The starting design is a 125-residue nanobody that sits along a strand of the host cell attachment-required protein from Alteromonadales, with CDR2 and the adjoining framework against the strand and CDR3 beside it.

Target sequence, possibly a single domain: MSSWILVADSARARLFNAETTESALSEIESMIHPEAQQHEQKLTSDLPGSQAGGATGSHHSVGGKTAPKKYEAVKFARELCKYLEAAHNAQKFSQLIVVAAPTFLGSLRKEMSSNVAKVITLEIDKDIVEQDVNSIRGHLPTILPHLAS

Starting nanobody, numbered sequentially rather than by an antibody scheme: DVQLVESGGGLVQPGGSLRLSCAASGFTFSFYLMGWFRQAPGKEREFIGAINGYGDQTYYAISERGRFTISRDNSKNTLYLQMNSLRPEDTAVYYCAAGSDTVLYPELTRNYLYWGQGTLVTVSS

The predicted pose of the binder on its target:
Amino acid sequence: MSSWILVADSARARLFNAETTESALSEIESMIHPEAQQHEQKLTSDLPGSQAGGATGSHHSVGGKTAPKKYEAVKFARELCKYLEAAHNAQKFSQLIVVAAPTFLGSLRKEMSSNVAKVITLEIDKDIVEQDVNSIRGHLPTILPHLAS
Amino acid sequence: DVQLVESGGGLVQPGGSLRLSCAASGFTFSFYLMGWFRQAPGKEREFIGAINGYGDQTYYAISERGRFTISRDNSKNTLYLQMNSLRPEDTAVYYCAAGSDTVLYPELTRNYLYWGQGTLVTVSS
């Protein structure tokens, strides 16, 4: 039985394993969305580069409801949730803890499949993705929650 | 004299698999984070994934997670990229690179000190 801990923001997600409810975290891998920064930089550089005014605002004119950074965050959340569902279907984890800042946690909730959502035992709304593994462990309960059978 | 030499590229059909290797020499391989990047014609160099010096921590561009697997063998000073379910858009020159094992952002090309010359992968029917 394996508990996974996902710690993420809109540009990267770090994945940890806890072998027991009291164990330290072992970092497994990171998922990175390089386009979150690259698209934002390109779009910003193209559009407002000199205060000359947003000369091409109409190209983003599909309502302008979602800023380029927010669009990439939703896209990253969707890809993360697809990854988590595939891993759950492959029985890589039986329980999931999710840690993310409130805005990105909201995006994850919207994109999370019901099967994965059922095994989330804890959600923490903190932006700690850049902290070391021991500091991250300290944000979690001493005894990690687990699903009763 | 530091060298990184990629091999294993070639022509493969869509849906196929290919394993790339990167032979490293001229430095202590286990001290370095190793990365794979690719560059398709007309596009910027794109991060695929990286693996730390000990090999117990991996980083992937989310778009490639699930199809590509990065690994290393420190006894052979060799980095690997296993590519499965290949698609025509995977056609590119693939590069291995070496950087400090302490970088926070392995996806940034500027954080890599040494680069190979690349190996071409072509995916076409």
């Amino acid at each position: 039985m394996s508990s996974w801990i996902l710690v993420a923001d809109s540009a990267r997600a770090r994945l940890f394993n806890a072998e027991t409810t009291e164990s330290a975290l072992s970092e497994i891998e990171s998922m990175i969305h390089p386009e979150a920064q690259q698209h934002e930089q390109k779009l910003t550089s193209d559009l407002p580069g000199s205060q000359a005014g947003g000369a091409t605002g109409s190209h983003h004119s599909v309502g302008g409801k979602t800023a380029p950074k927010k669009y990439e965050a939703v896209k990253f959340a969707r890809e993360l949730c697809k990854y988590l569902e595939a891993a759950h279907n492959a029985q890589k984890f039986s329980q999931l803890i999710v840690v993310a800042a409130p805005t990105f946690l909201g995006s994850l909730r919207k994109e999370m499949s019901s099967n994965v959502a059922k095994v989330i035992t804890l959600e923490i709304d903190k932006d700690i993705v850049e902290q070391d593994v021991n500091s991250i462990r300290g944000h979690l309960p001493t005894i990690l929650p687990h699903l009763a059978s | 004299d530091v060298q990184l030499v990629e091999s294993g590229g070639g022509l493969v059909q869509p849906g196929g698999s290919l394993r790339l290797s990167c032979a490293a020499s001229g430095f202590t391989f286990s001290f370095y984070l190793m990365g794979w990047f690719r560059q398709a014609p007309g596009k910027e160099r794109e991060f695929i994934g990286a693996i730390n010096g000990y090999g117990d921590q991996t980083y992937y561009a989310i778009s490639e997670r699930g199809r590509f697997t990065i690994s290393r063998d420190n006894s052979k000073n060799t980095l690997y990229l296993q590519m499965n379910s290949l698609r025509p858009e995977d056609t590119a020159v693939y590069y291995c690179a070496a950087g400090s094992d302490t970088v926070l952002y392995p996806e940034l090309t500027r954080n890599y000190l040494y680069w190979g010359q690349g190996t071409l992968v072509t995916v076409s029917s």

Binder T58, Y60 and I62 make backbone hydrogen bonds to target S30 and I32, and binder R65 pairs with target E29. From CDR3, Y105 and E107 meet target R12. All structures and effects on binding here are computed, presumably reasonable guesses rather than measurements. Each trial starts from the best design so far, the template.

## Trial 1: Q57K/Y105D

In CDR2, Q57 hydrogen-bonds to target E27; in CDR3, Y105 lies against target R12 and hydrogen-bonds to E130. With Q57K/Y105D in place, the target is predicted to be engaged far worse than by the template. No reliable pose emerges. Aspartate may be too short to cover R12 and may be repelled by E130, though either replacement could be responsible.

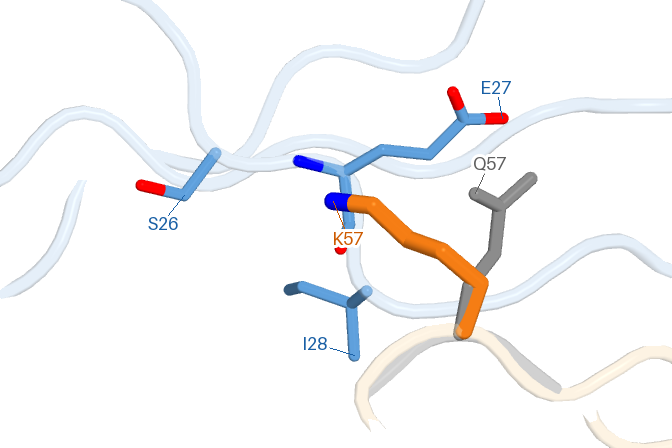
Q57K laid onto the template's pose, with the old side chain gray, the new one orange and target S26, E27 and I28 blue. Throughout, dashed lines are the polar contacts of just the one model drawn; a bond that most other predictions lack is treated as absent in the text.

## Trial 2: D56L/Q57P

D56 in CDR2 only grazes target E27 and I28, while its neighbor Q57 bonds to E27. In this variant the modelled interaction is strengthened, and it becomes the template. L56 remains peripheral, P57 rests on E27 without the hydrogen bond, and the pose shifts, taking binder F47 off target P34. Removing an acid near E27 may help, as may stiffening the backbone with proline.

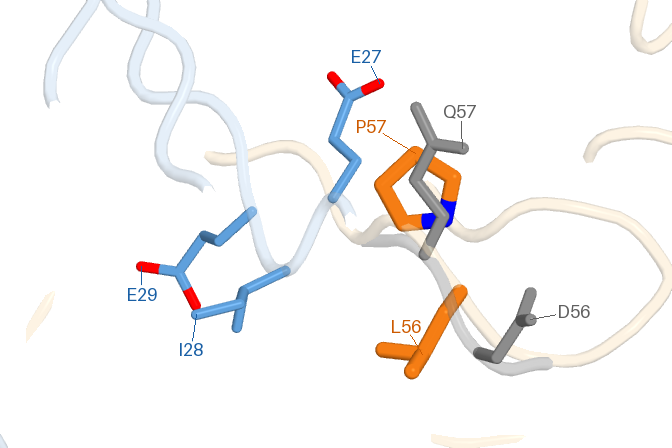
D56L and Q57P beside target E27, I28 and E29.

## Trial 3: P57S/R110K

Binder P57 rests on target E27, whereas R110 in CDR3 has no steady partner. Predicted affinity after P57S/R110K is greatly reduced. The binder cannot be placed with confidence. Since lysine keeps the charge at 110, I suspect the loss of proline's rigidity.

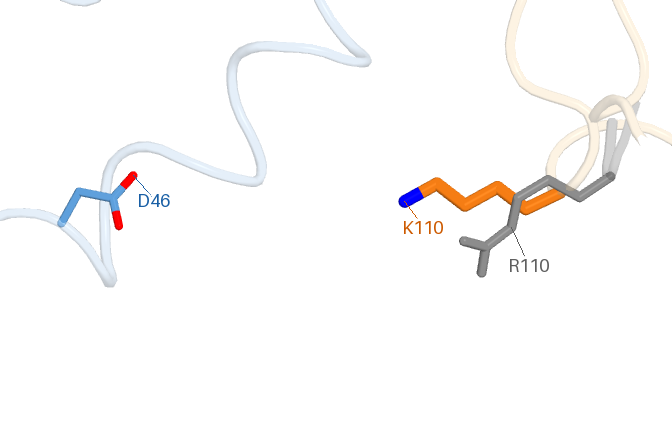
R110K with target D46.

## Trial 4: L104S/P106G

In CDR3, L104 brushes target R12 and E130, and P106 covers target I32. With both replacements applied, binding is expected to fall sharply. There is no dependable pose to inspect, but two smaller residues plausibly cost hydrophobic surface and loosen the loop.

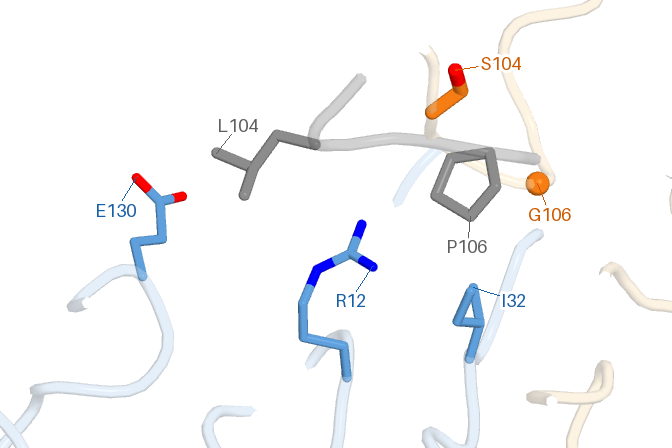
L104S and P106G laid onto the template's pose, with target R12, I32 and E130.

## Trial 5: P57R/Y105N

This pair replaces the proline on target E27 and the tyrosine spanning target R12 and E130. The computed effect on binding is strongly detrimental, and the pose is uncertain. Arginine could in principle pair with E27, but that apparently cannot offset losing both rings.

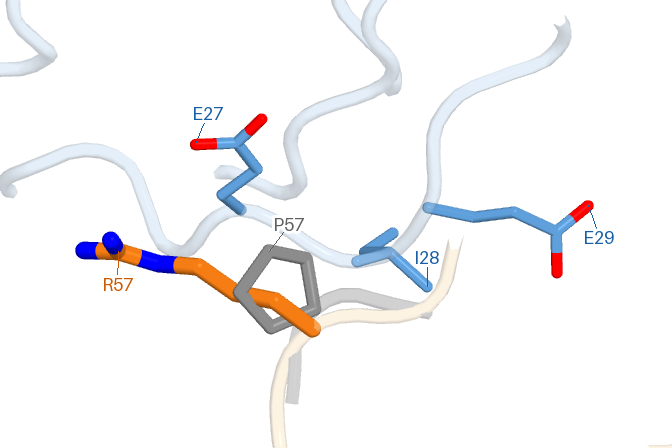
P57R laid onto the template's pose, with target E27, I28 and E29.

## Trial 6: Y59I/L108D

Y59 in CDR2 lies over target S30 and I32, and L108 in CDR3 touches Q41 on a target helix. With Y59I/L108D in place, the target is predicted to be engaged about as well as by the template, which stays. I59 keeps both partners, D108 lets go of Q41, and a shift in pose brings binder P57 against target E29. Position 59 seems not to need an aromatic ring, and the Q41 contact looks dispensable.

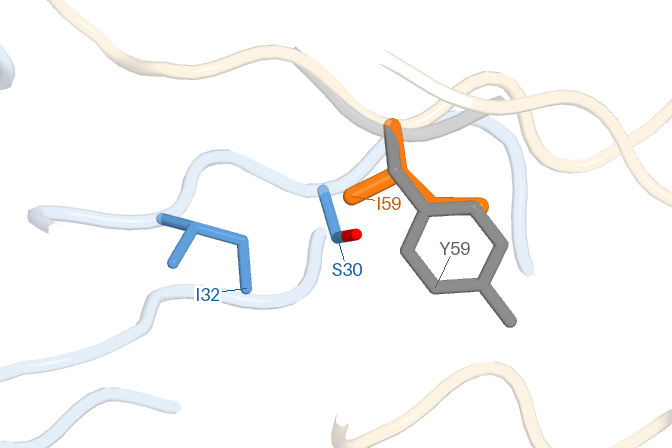
Y59I with target S30 and I32.

## Trial 7: P57R/L104N

Binder P57 sits against target E27, and L104 is at the fringe of target R12 and E130. In this variant the modelled interaction is greatly weakened. No convincing pose forms. Losing proline is again a suspect, although a polar residue at 104 may contribute.

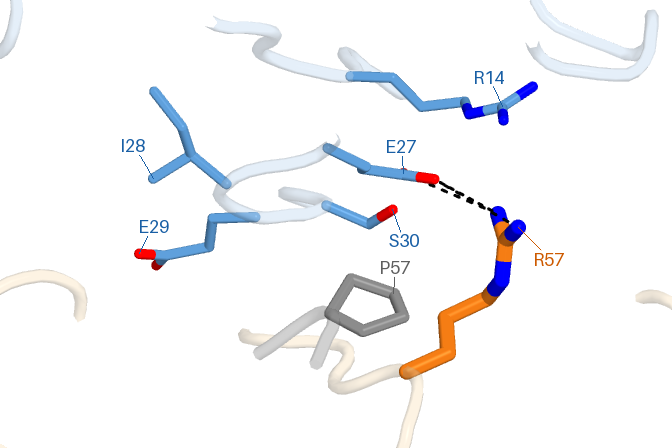
P57R with target R14 and E27 through S30.

## Trial 8: P57R/L104W

The proline on target E27 again becomes arginine, while L104, in light contact with target R12 and E130, becomes tryptophan. Predicted affinity is much reduced, with no trustworthy pose. Getting this result with very different side chains at 104 points toward P57R, without isolating it.

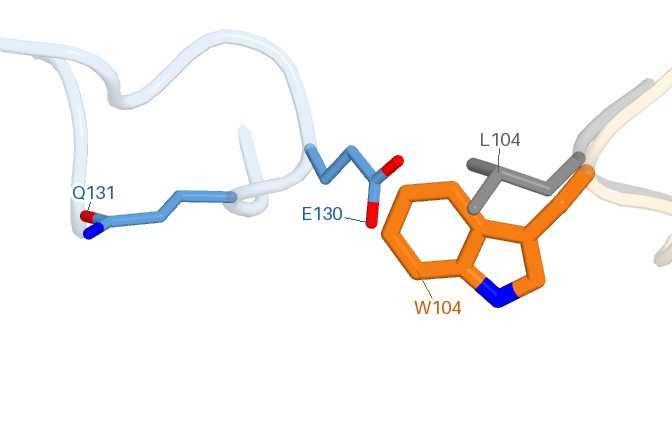
L104W laid onto the template's pose, with target E130 and Q131.

## Trial 9: L56Q/Y105W

Binder L56 skims target E27 and I28, and Y105 holds target R12 and E130. With L56Q/Y105W applied, binding is expected to be reduced. The pose shifts: Q56 meets I28, and the backbone of binder L104 hydrogen-bonds to R12. W105 lies against R12 and E130 but lacks tyrosine's hydrogen bond, a loss that may outweigh the added contacts.

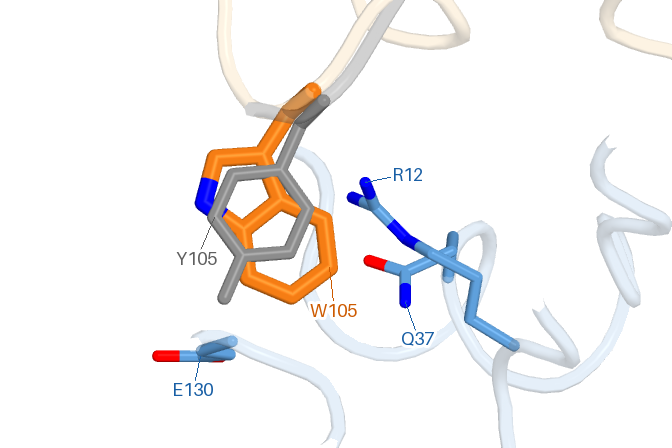
Y105W with target R12, Q37 and E130, the template laid onto the new pose.

## Trial 10: F31S/Y54S

Neither F31 in CDR1 nor Y54 in CDR2 touches the target consistently. The computed effect of F31S/Y54S on binding is favorable, and both replacements enter the template. The serines make no lasting contact either, so the interface does not explain the gain.

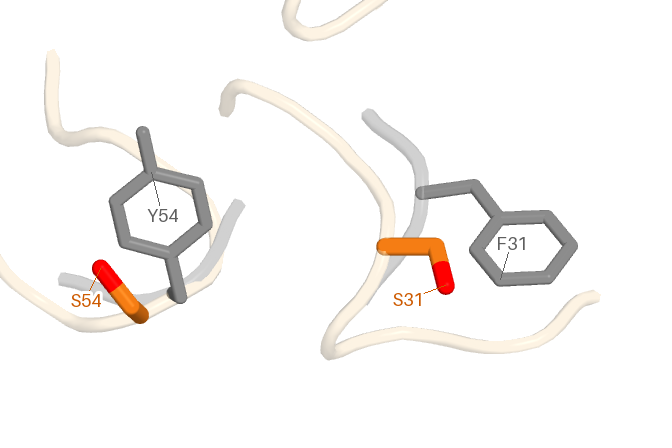
F31S and Y54S, with no target residue close enough to draw.

## Trial 11: L104F/R110T

In this template L104 only just reaches target R12, and binder R110 still has no regular partner. With L104F/R110T in place, the target is predicted to be engaged better, and this becomes the template. F104 packs against target R12, R14 and E130, while T110 makes no stable contact. A flat ring suits arginine side chains, making F104 the likelier source of the gain, though the two replacements are not separated.

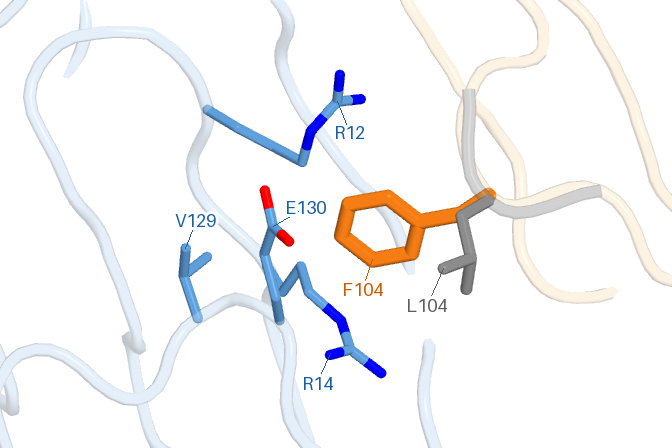
L104F with target R12, R14, V129 and E130.

## Trial 12: Y105S/E107G

Binder Y105 spans target R12 and E130, while E107 forms a salt bridge with R12 and touches target I32. In this variant the modelled interaction is severely weakened. The pose is unresolved, probably because R12 loses both a ring to lie against and its countercharge.

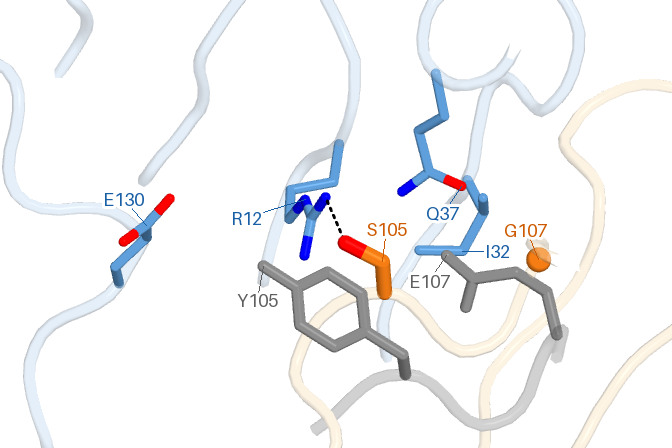
Y105S and E107G with target R12, I32, Q37 and E130.

## Trial 13: Y105D/E107Y

The same two partners of target R12 change, so that ring and acid effectively trade places. Predicted affinity is greatly reduced, and no clear pose appears. This suggests that the position of each group matters; an acid at 105 would presumably face target E130.

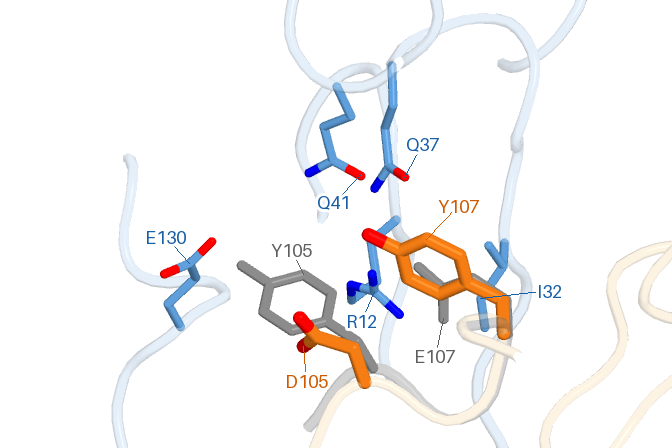
Y105D and E107Y laid onto the template's pose, with target R12, I32 and E130.

## Trial 14: Y59L/Y105E

Binder Y59 covers target S30 and I32, and Y105 contacts target R12 and E130. With Y59L/Y105E applied, binding is expected to drop steeply. The binder finds no settled position. Since isoleucine appears tolerated at 59, the likelier cause is exchanging the ring at 105 for a negative charge near E130.

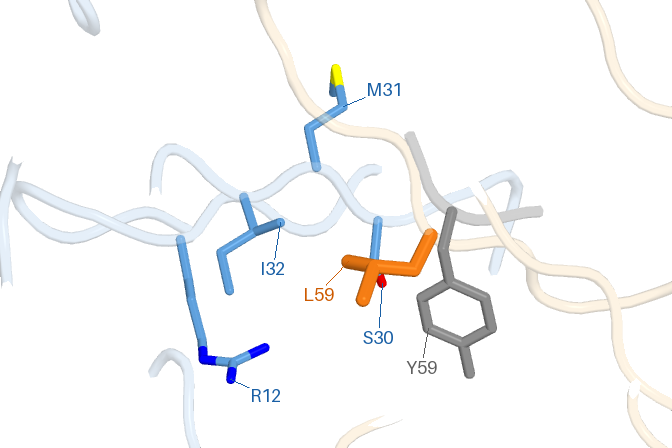
Y59L with target R12, S30, M31 and I32.

## Trial 15: T58K/E107H

T58 in CDR2 pairs through its backbone with target I28 and S30 and also hydrogen-bonds to E29; binder E107 bridges to target R12. The computed effect on binding is strongly detrimental. K58 keeps the backbone pairing but loses the E29 bond. H107 stays on target I32 without the salt bridge, while binder F104 leaves target R14 and Y105 leaves R12. The bridge may therefore help seat this whole stretch of CDR3.

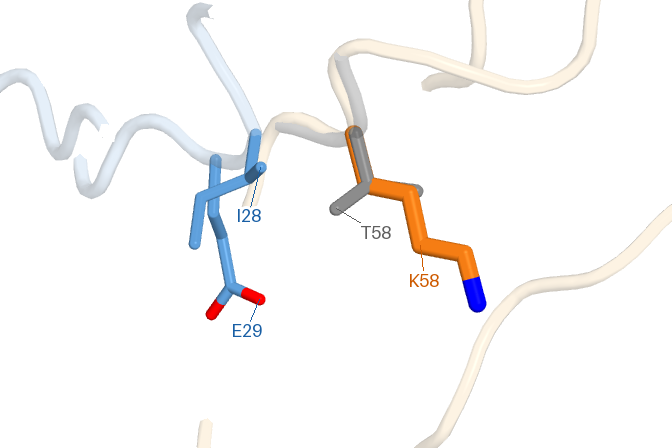
T58K with target I28 and E29.

## Trial 16: L56W/T58K

Binder L56 now rests on target I28, and T58 bonds to the strand and to target E29. With L56W/T58K in place, the target is predicted to be engaged worse than by the template. W56 merely grazes target E27, and K58 again keeps only the backbone bonds, although binder R65 gains target M31. The lost I28 and E29 contacts may explain the decline, and its smaller size suggests that E107H adds to the damage in trial 15.

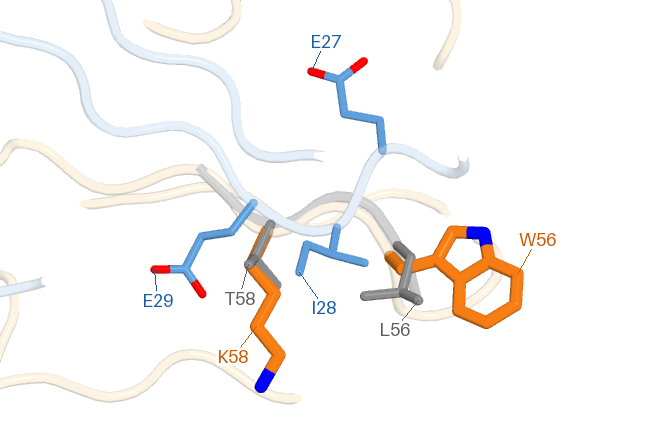
L56W and T58K with target E27, I28 and E29.

## What this target wants

The best design is that of trial 11, carrying F31S/Y54S/D56L/Q57P/L104F/R110T. It is predicted to bind far better than the start, with a confidently modelled interface.

Final sequence: DVQLVESGGGLVQPGGSLRLSCAASGFTFSSYLMGWFRQAPGKEREFIGAINGSGLPTYYAISERGRFTISRDNSKNTLYLQMNSLRPEDTAVYYCAAGSDTVFYPELTTNYLYWGQGTLVTVSS

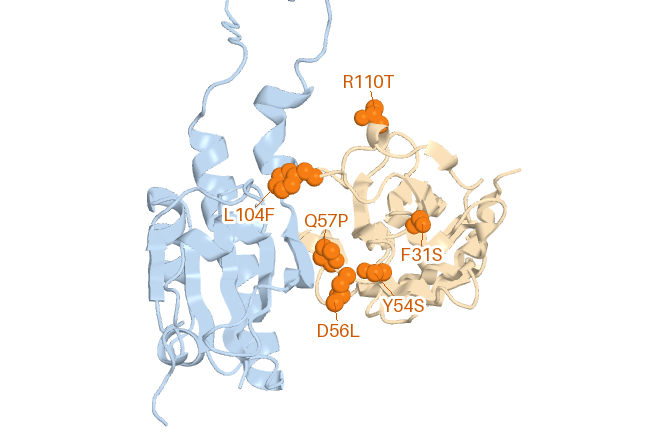
The final complex, target pale blue and binder pale orange, with side chains that differ from the start as orange spheres.

The predictions favor a binder that pairs its backbone with the target strand from I28 to I32, through T58, Y60 and I62. Binder I62 also reaches target F76 and E79, and R65 bridges to target E29, though these framework residues are never varied. Alongside, the preference appears to be for leucine at 56, proline at 57 and threonine at 58, with either tyrosine or isoleucine at 59.

Around target R12, they favor phenylalanine at binder position 104, tyrosine at 105 bonding to target E130, proline at 106 over target I32, and glutamate at 107 for the salt bridge. They disfavor replacing either proline, lysine at 58, small polar or acidic residues at 105, and losing the acid at 107. Because every replacement is tried as part of a pair, each of these preferences remains an inference.